Interviewer: How does a helical minibinder grip a site made largely of greasy strands, with a few polar groups among them? Our target is a lipid A deacylase LpxR family protein from Bacteroidota.

Target: MKGKLLFLTFSVMLFFITKAYSQIPVEIFGGYNRATIDVIFFKFFKQYRKEENGKPQRWLFFNRNRAGVDYMMNSSNHLPQFGFTEAISYNHEQMKGFAPVIVAQVLNQGVFPKAGIQYAHIGANATIFTWLVCETMREADVDYFLLLRYTPNITEKVKLFTQVESINSFPIGNSNQYNLAQRIRLGIQYHGFQLGAGFDLARNKNPLVTKSLNIGGFIRHEF

Starting binder: MEELIKLYEKKSEELKKEVEGMDPPAKEFMNAFLIRMQQMRDKIKEQFSKMPDTEENEAIKITGLSVLTRNVLFMRNLFKKLIKIAKELQ

The predicted pose of the binder on its target:
Amino acid sequence: MKGKLLFLTFSVMLFFITKAYSQIPVEIFGGYNRATIDVIFFKFFKQYRKEENGKPQRWLFFNRNRAGVDYMMNSSNHLPQFGFTEAISYNHEQMKGFAPVIVAQVLNQGVFPKAGIQYAHIGANATIFTWLVCETMREADVDYFLLLRYTPNITEKVKLFTQVESINSFPIGNSNQYNLAQRIRLGIQYHGFQLGAGFDLARNKNPLVTKSLNIGGFIRHEF
Amino acid sequence: MEELIKLYEKKSEELKKEVEGMDPPAKEFMNAFLIRMQQMRDKIKEQFSKMPDTEENEAIKITGLSVLTRNVLFMRNLFKKLIKIAKELQ
Repeated sequence: MKGKLLFLTFSVMLFFITKAYSQIPVEIFGGYNRATIDVIFFKFFKQYRKEENGKPQRWLFFNRNRAGVDYMMNSSNHLPQFGFTEAISYNHEQMKGFAPVIVAQVLNQGVFPKAGIQYAHIGANATIFTWLVCETMREADVDYFLLLRYTPNITEKVKLFTQVESINSFPIGNSNQYNLAQRIRLGIQYHGFQLGAGFDLARNKNPLVTKSLNIGGFIRHEF
Repeated sequence: MEELIKLYEKKSEELKKEVEGMDPPAKEFMNAFLIRMQQMRDKIKEQFSKMPDTEENEAIKITGLSVLTRNVLFMRNLFKKLIKIAKELQ
């Protein structure tokens, strides 16, 4: 009973948060092998608090939606690949950026709940967002996620936009398997637009090693 | 749970109707999105049909369906904004 009520309340609060969003970053990346659309954001839950009487914001919502299409798709059976990751963390000021986090990943294979430790630093010109989580429902996969973003000013109106995203999965039950993905973005930011070049690298062992590299251009805008 | 399933189905059907009025590039993408959403919905049903009906498993199932429903709404809103911007540039 209490567990169902807690998850239901949590789910309703997340629906309310998504309805309240007015600016959401969307990235389109076109490489020579594959195109992707990515939505990655995190925001502290903000509700009906007065500015002069506001309490610390402790709940942080994370969202990552991705769609990808390989250019060799040419039939109705070659649909885009979609993946959804959502998380919530409790960020108490005494924990100095560290927080417990729960993660839900929804893929074609089903729902994969995860839990672990998150660290976040969200500054004006630099962002660090990272977690180490483990699957809670099946044999453990350990996931390490890292997002680094650095956007120093070049001029009064133009910023450098640099971003590294690292997505790593290690099935504990099979130490000979791993999935490693690195996504690098290097460009400029002007009036809420970011554009430049990107590198997507992946290395997966299962049990044979496969590698992929997708180089191209990206455009990103906060709608 | 039954209320959440009905909400997902209602919002998905609303989006399907809106997609019918979209121009071909957006229409094809949104149709693929809806097909994949249904596949994920069906997979969640299959995933939990083989598992005990515990409070923990029920909560995970609710969470998965909530994520899908939220992303139907999110994609609907995003594409409304994209279409509006595209019309303003013409």

Designer: It has to cover the nonpolar surface while finding partners for any polar groups it buries. Every structure and binding effect here is a computational prediction, not a measurement. Each mutant is compared with the incumbent, the best design so far.

Interviewer: Take F29I, Q47L, V67F and T69F. Binder F29 rests on target I37, A67 and F82, Q47 hydrogen-bonds to target V111's backbone, and V67 meets target E86 and V106. T69 has no steady partner. Favourable or unfavourable?

Designer: Strongly unfavourable, by prediction. No reliable pose emerges. Leucine cannot make glutamine's side-chain hydrogen bond, and F67 may crowd its neighbours, but these effects are inseparable here.

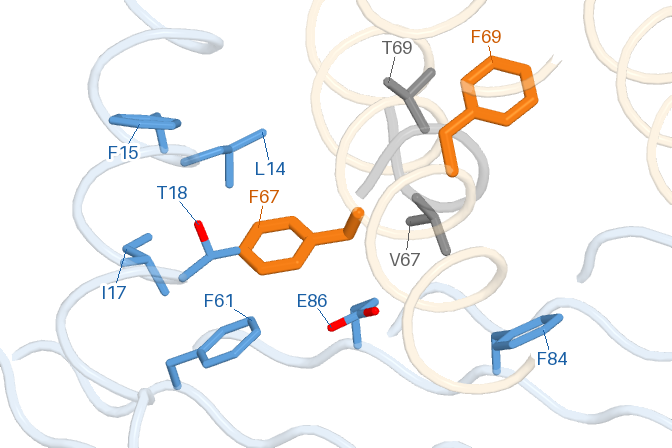
V67F and T69F near target L14, F84 and E86, with old side chains gray, new ones orange and target residues blue. The close-ups each come from a single predicted structure, whose polar contacts are dashed; the description keeps to bonds found in a majority of the models.

Interviewer: Next come F29V, T69F, R70E and N71R. Binder R70 forms a salt bridge with target E86, and N71 hydrogen-bonds to target N65 and E86. Should I expect a boost?

Designer: No, expect a steep decline, with no dependable placement. Putting a negative charge beside target E86 and replacing the compact N71 plausibly disrupts that polar network.

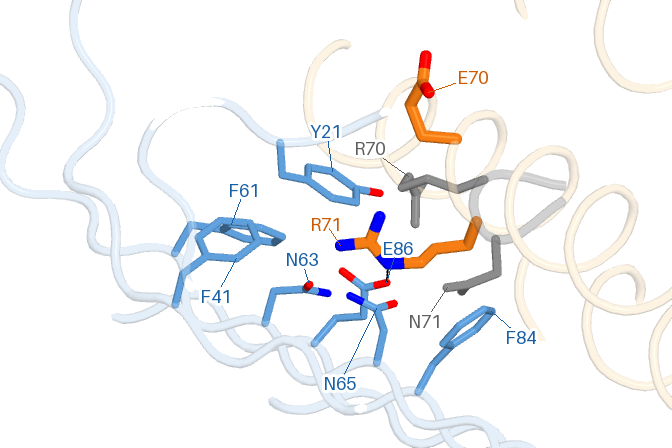
N71R and R70E near target N65, F84 and E86.

Interviewer: Consider R36L, Q39R and A59P. Binder R36 hydrogen-bonds to the backbone of target L79 and P80, Q39 grazes target L79, and A59 touches target F7. Do these undermine the incumbent?

Designer: Yes, badly, in the prediction, and the pose becomes uncertain. Leucine gives up arginine's hydrogen bonds, and proline may distort helix 3.

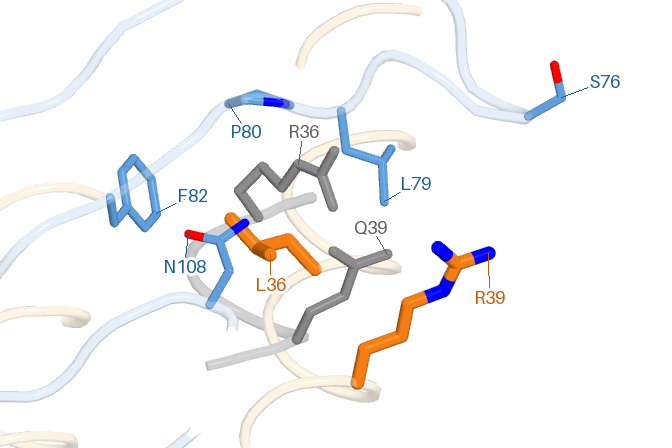
R36L and Q39R near target L79, P80 and F82.

Interviewer: Give me a call on K10E with A32L. Binder K10 lacks a steady contact, and A32 touches target P80. Keep, cut or indifferent?

Designer: Indifferent; predicted binding is flat, so the starting design stays. L32 reaches target L79 as well as P80, while E10 finds no partner. Extra contact need not bring a gain.

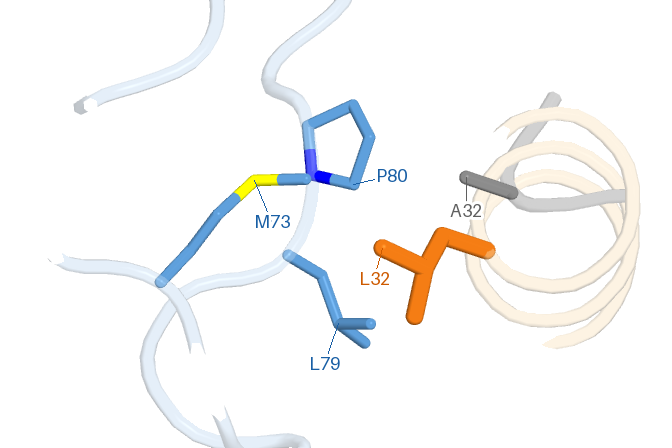
A32L near target M73, L79 and P80.

Interviewer: Now F33P, K43E, F48Y and F74I. Binder F33 lies against target F82 and F84, K43 against target Q109, F48 against target M137, and F74 against target I24 and V39. Should this mutant bind worse?

Designer: Yes, it is predicted to bind far worse, without a convincing pose. Proline inside helix 2 is a natural suspect, since it lacks the backbone hydrogen a helix uses, though the other substitutions may contribute.

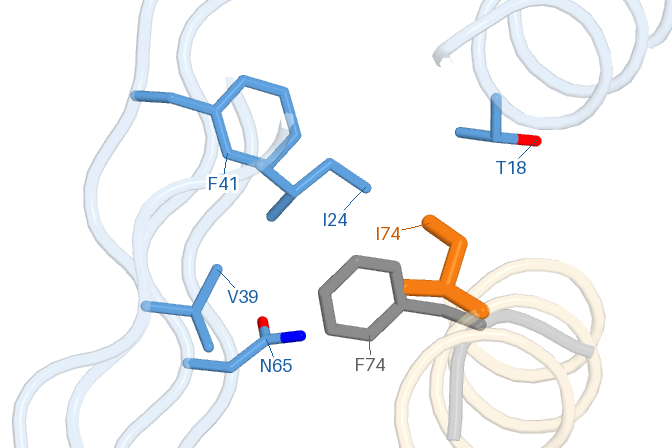
F74I, overlaid on the earlier pose, near target I24 and V39.

Interviewer: What about F33I, M40Y and I62V? Like F33, binder M40 touches target F82 and F84, and it also reaches target L107 and N108. I62 has no regular contact. Is the complex more or less stable?

Designer: Much less stable, as modelled, with no settled arrangement. A rigid tyrosine may not fit where flexible methionine did, especially with position 33 reshaped too.

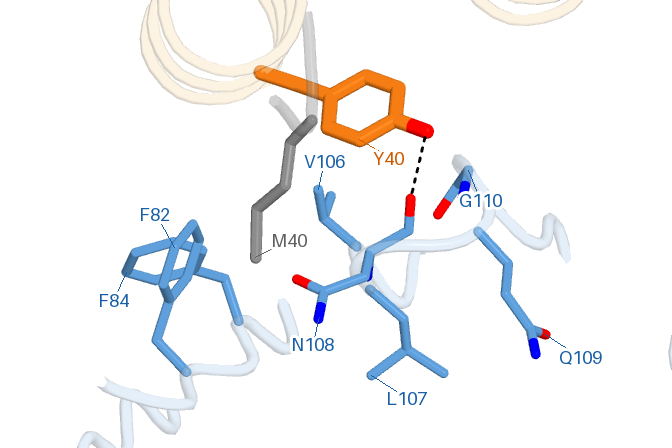
M40Y near target F82, F84, L107 and N108.

Interviewer: Then Q47S, A59F and V67I, at the binder positions touching target G110 and V111, F7, and E86 and V106, respectively. Favourable or unfavourable?

Designer: The prediction is very unfavourable. The binder shifts, S47 merely brushes target R138, and F59 finds no steady partner. I67 keeps valine's contacts, so I suspect the other substitutions more, particularly the lost hydrogen bond to target V111.

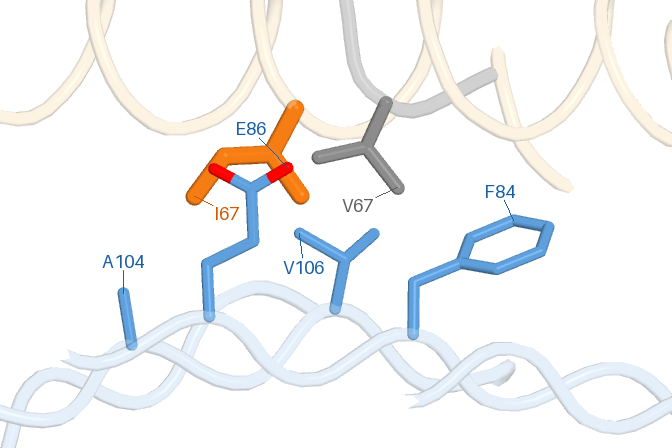
V67I near target E86 and V106.

Interviewer: Take F33M and M75Y. Binder F33 covers target F82 and F84, while M75 has no steady contact. Should I expect stronger binding?

Designer: Yes, a boost is predicted, and this becomes the incumbent. Y75 lies against target I37 and N65 and hydrogen-bonds to the latter, while M33 retains target F82. Tyrosine's ring and hydroxyl seem suited to this mixed patch, though the pair shares the credit.

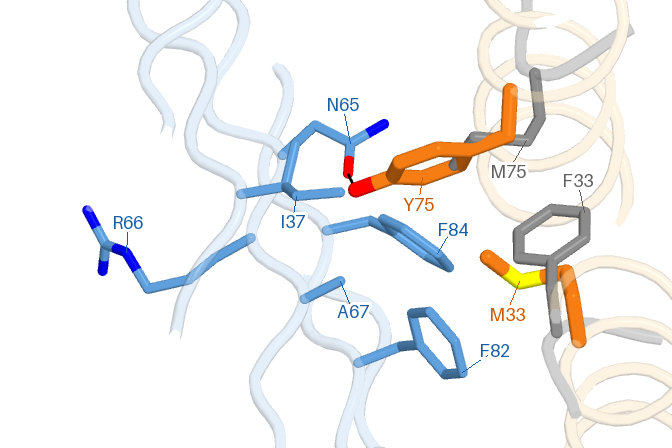
M75Y and F33M near target I37, N65, F82 and F84.

Interviewer: Next are K43V, E56Q and N71D. Binder K43 touches target Q109, E56 skims target G3 and K4, and N71 now hydrogen-bonds to target N63, N65 and E86. Does this undermine the incumbent?

Designer: Yes, the predicted loss is severe, and no trustworthy pose remains. Aspartate removes asparagine's donor group and brings negative charge towards target E86, a likely liability.

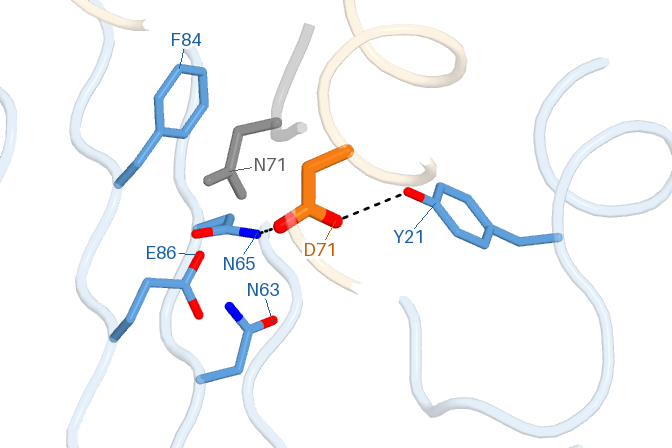
N71D near target N63, N65 and E86.

Interviewer: Your call on M33R, R36Y, F48M and K50V? Binder M33 touches target F82, R36 holds the backbone of target L79 and P80, and F48 meets target V111 and M137. K50 has no steady partner.

Designer: Cut; computed binding falls sharply and the placement is unresolved. Charge against target F82 could be costly, as could losing arginine's backbone bonds.

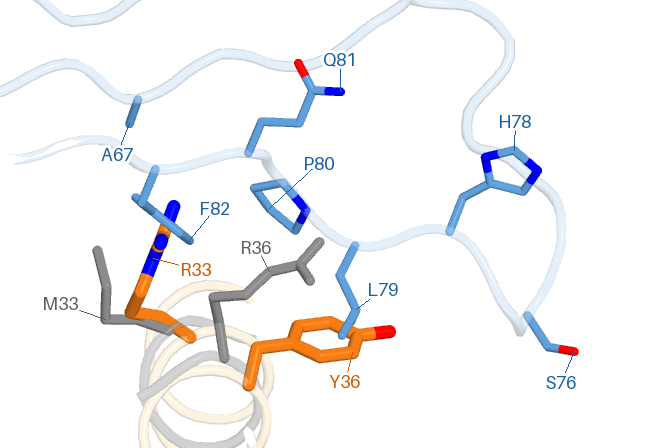
R36Y and M33R, overlaid on the earlier pose, near target L79, P80 and F82.

Interviewer: Consider A32L, G64F and R76Y. Binder A32 touches target P80, G64 scarcely reaches target V106 and V111, and R76 has no steady contact. Should this bind worse?

Designer: No, it is predicted to bind better, and all three substitutions carry forward. F64 spreads across target A104, Q105, V106, V111, F112 and P113, apparently filling space that glycine left empty. L32 meets target M73, N74, S75, L79 and P80, while Y76 stays unpartnered. The earlier A32L mutant was neutral, which points towards F64 without isolating it.

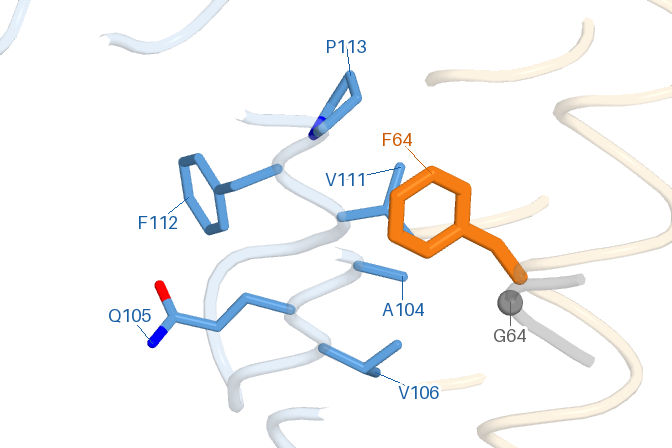
G64F near target A104, V106, V111, F112 and P113.

Interviewer: Now I35R and F79Y. Binder I35 rests on target L79, and binder F79 on target I37 and A67. More or less stable?

Designer: Far less stable in the prediction, with no credible pose. Both substitutions bring polar groups to greasy contacts, and either could pay a price for shedding water.

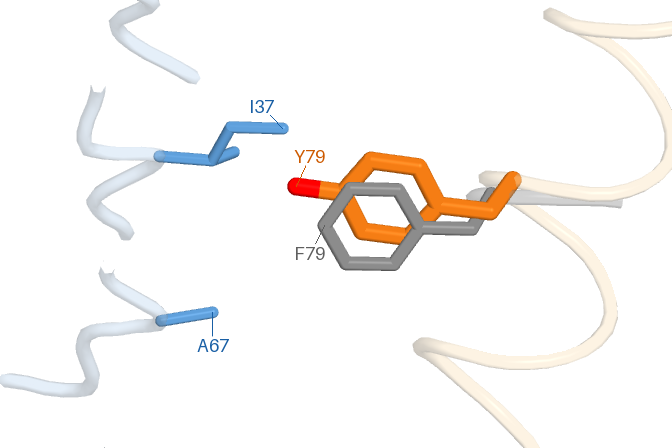
F79Y, overlaid on the earlier pose, near target I37 and A67.

Interviewer: Take R36M, R70H and V72F. Binder R36 hydrogen-bonds to target P80's backbone, R70 pairs with target E86, and V72 touches target F84. Favourable or unfavourable?

Designer: Heavily unfavourable, as computed. The pose moves. M36 touches target A67, P80 and F82 without the hydrogen bond, H70 trades the salt bridge for a hydrogen bond, and F72 loses target F84. Weaker polar anchoring may explain the drift.

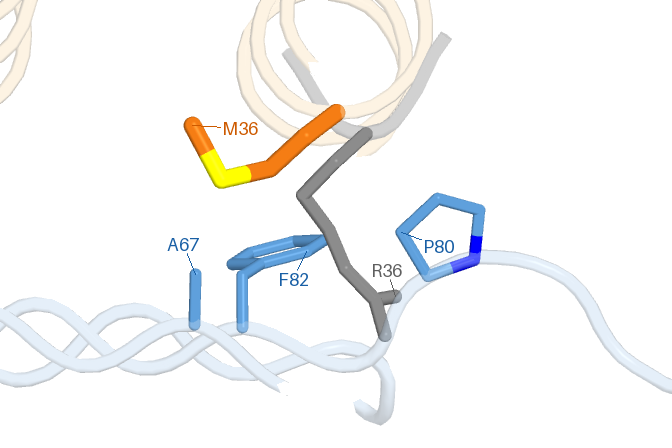
R36M near target A67, P80 and F82, with the old binder overlaid on the new pose.

Interviewer: What of K43Q, Q47Y and R70K? Binder K43 touches target Q109, Q47 bonds to target V111's backbone, and R70 bridges to target E86. Should I expect a boost?

Designer: No, expect a large decline. Q43 hydrogen-bonds to target N108's backbone and K70 keeps the salt bridge, but Y47 leans on target V111 and R138 without glutamine's bond. The binder shifts, and Y75 loses its bonds to the backbone of target I37 and N65, so the damage may spread well beyond the substitutions.

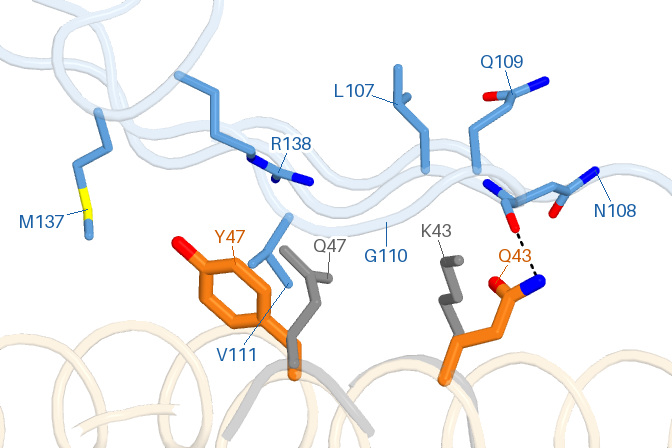
Q47Y and K43Q near target N108, V111 and R138, with the old binder overlaid on the new pose.

Interviewer: Next, G21S, F29I, I60L and L68F. Binder G21 has no steady contact, F29 now touches target V69 and M73, I60 grazes target M137, and L68 grazes target F84 and V106. Do they undermine the incumbent?

Designer: No, they build on it; predicted binding improves, making this the incumbent. F68 settles on target V106, I29 keeps target M73, L60 brushes target P113, and S21 has no partner. F68 may pack more snugly, but the contacts do not clearly explain the gain. F29I also appeared in the first mutant, so a poor combination need not condemn each member.

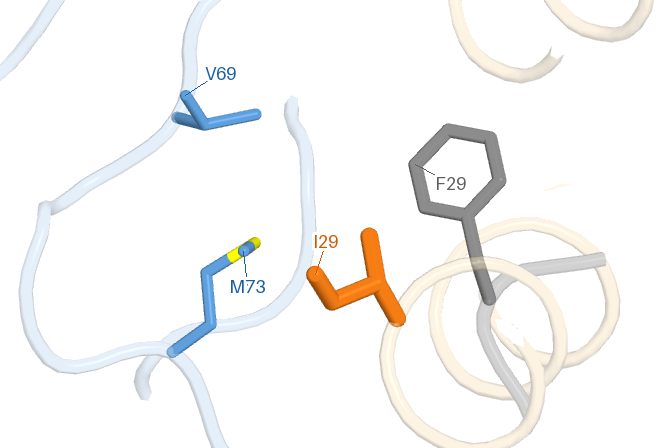
F29I near target V69 and M73.

Interviewer: Give me a call on F64K and S66Y. Binder F64 covers the patch around target V106, V111 and P113, and S66 touches target F10.

Designer: Cut; predicted binding drops steeply, leaving no reliable pose. Lysine probably suits that nonpolar patch poorly, and tyrosine may crowd target F10.

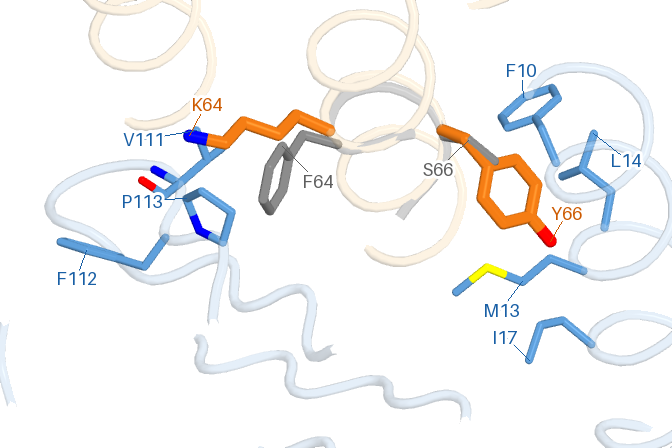
F64K and S66Y, overlaid on the earlier pose, near target F10, V111 and P113.

Interviewer: Which design comes out best?

Designer: The one carrying G21S, F29I, A32L, F33M, I60L, G64F, L68F, M75Y and R76Y. It is predicted to bind far better than the start, with a confidently modelled interface.

Final binder: MEELIKLYEKKSEELKKEVESMDPPAKEIMNLMLIRMQQMRDKIKEQFSKMPDTEENEALKITFLSVFTRNVLFYYNLFKKLIKIAKELQ

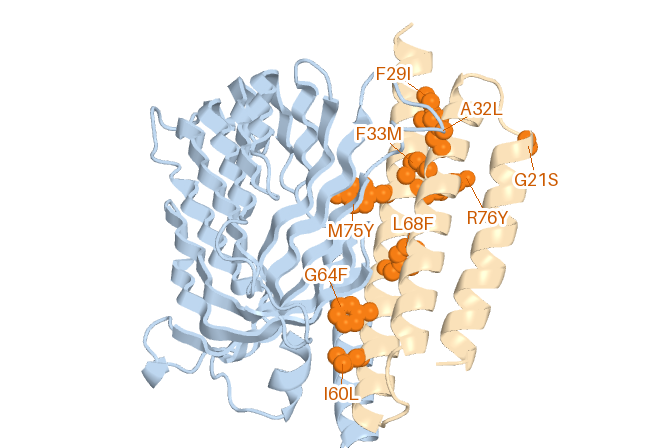
The whole final complex, with the target pale blue, the binder pale orange and side chains that differ from the start as orange spheres.

Interviewer: So what does this target want?

Designer: The predictions favour nonpolar coverage from helices 2 and 3, held in register by polar contacts. On the binder, that means aromatic F64 and F68 around target V106, F79 against target I37 and A67, L32 and I35 by target L79, and flexible M33 and M40 on target F82. Binder Y75 offers both a ring and hydrogen bonding around target I37 and N65.

They also favour keeping binder R36 and Q47 for the backbone of target P80 and V111, R70 for target E86, and N71 for target N65 and E86. Since substitutions came in groups, the warnings are inferences: avoid acids facing target E86, prolines within the helices, new charges or unpartnered hydroxyls on greasy patches, and extra bulk that costs a backbone hydrogen bond.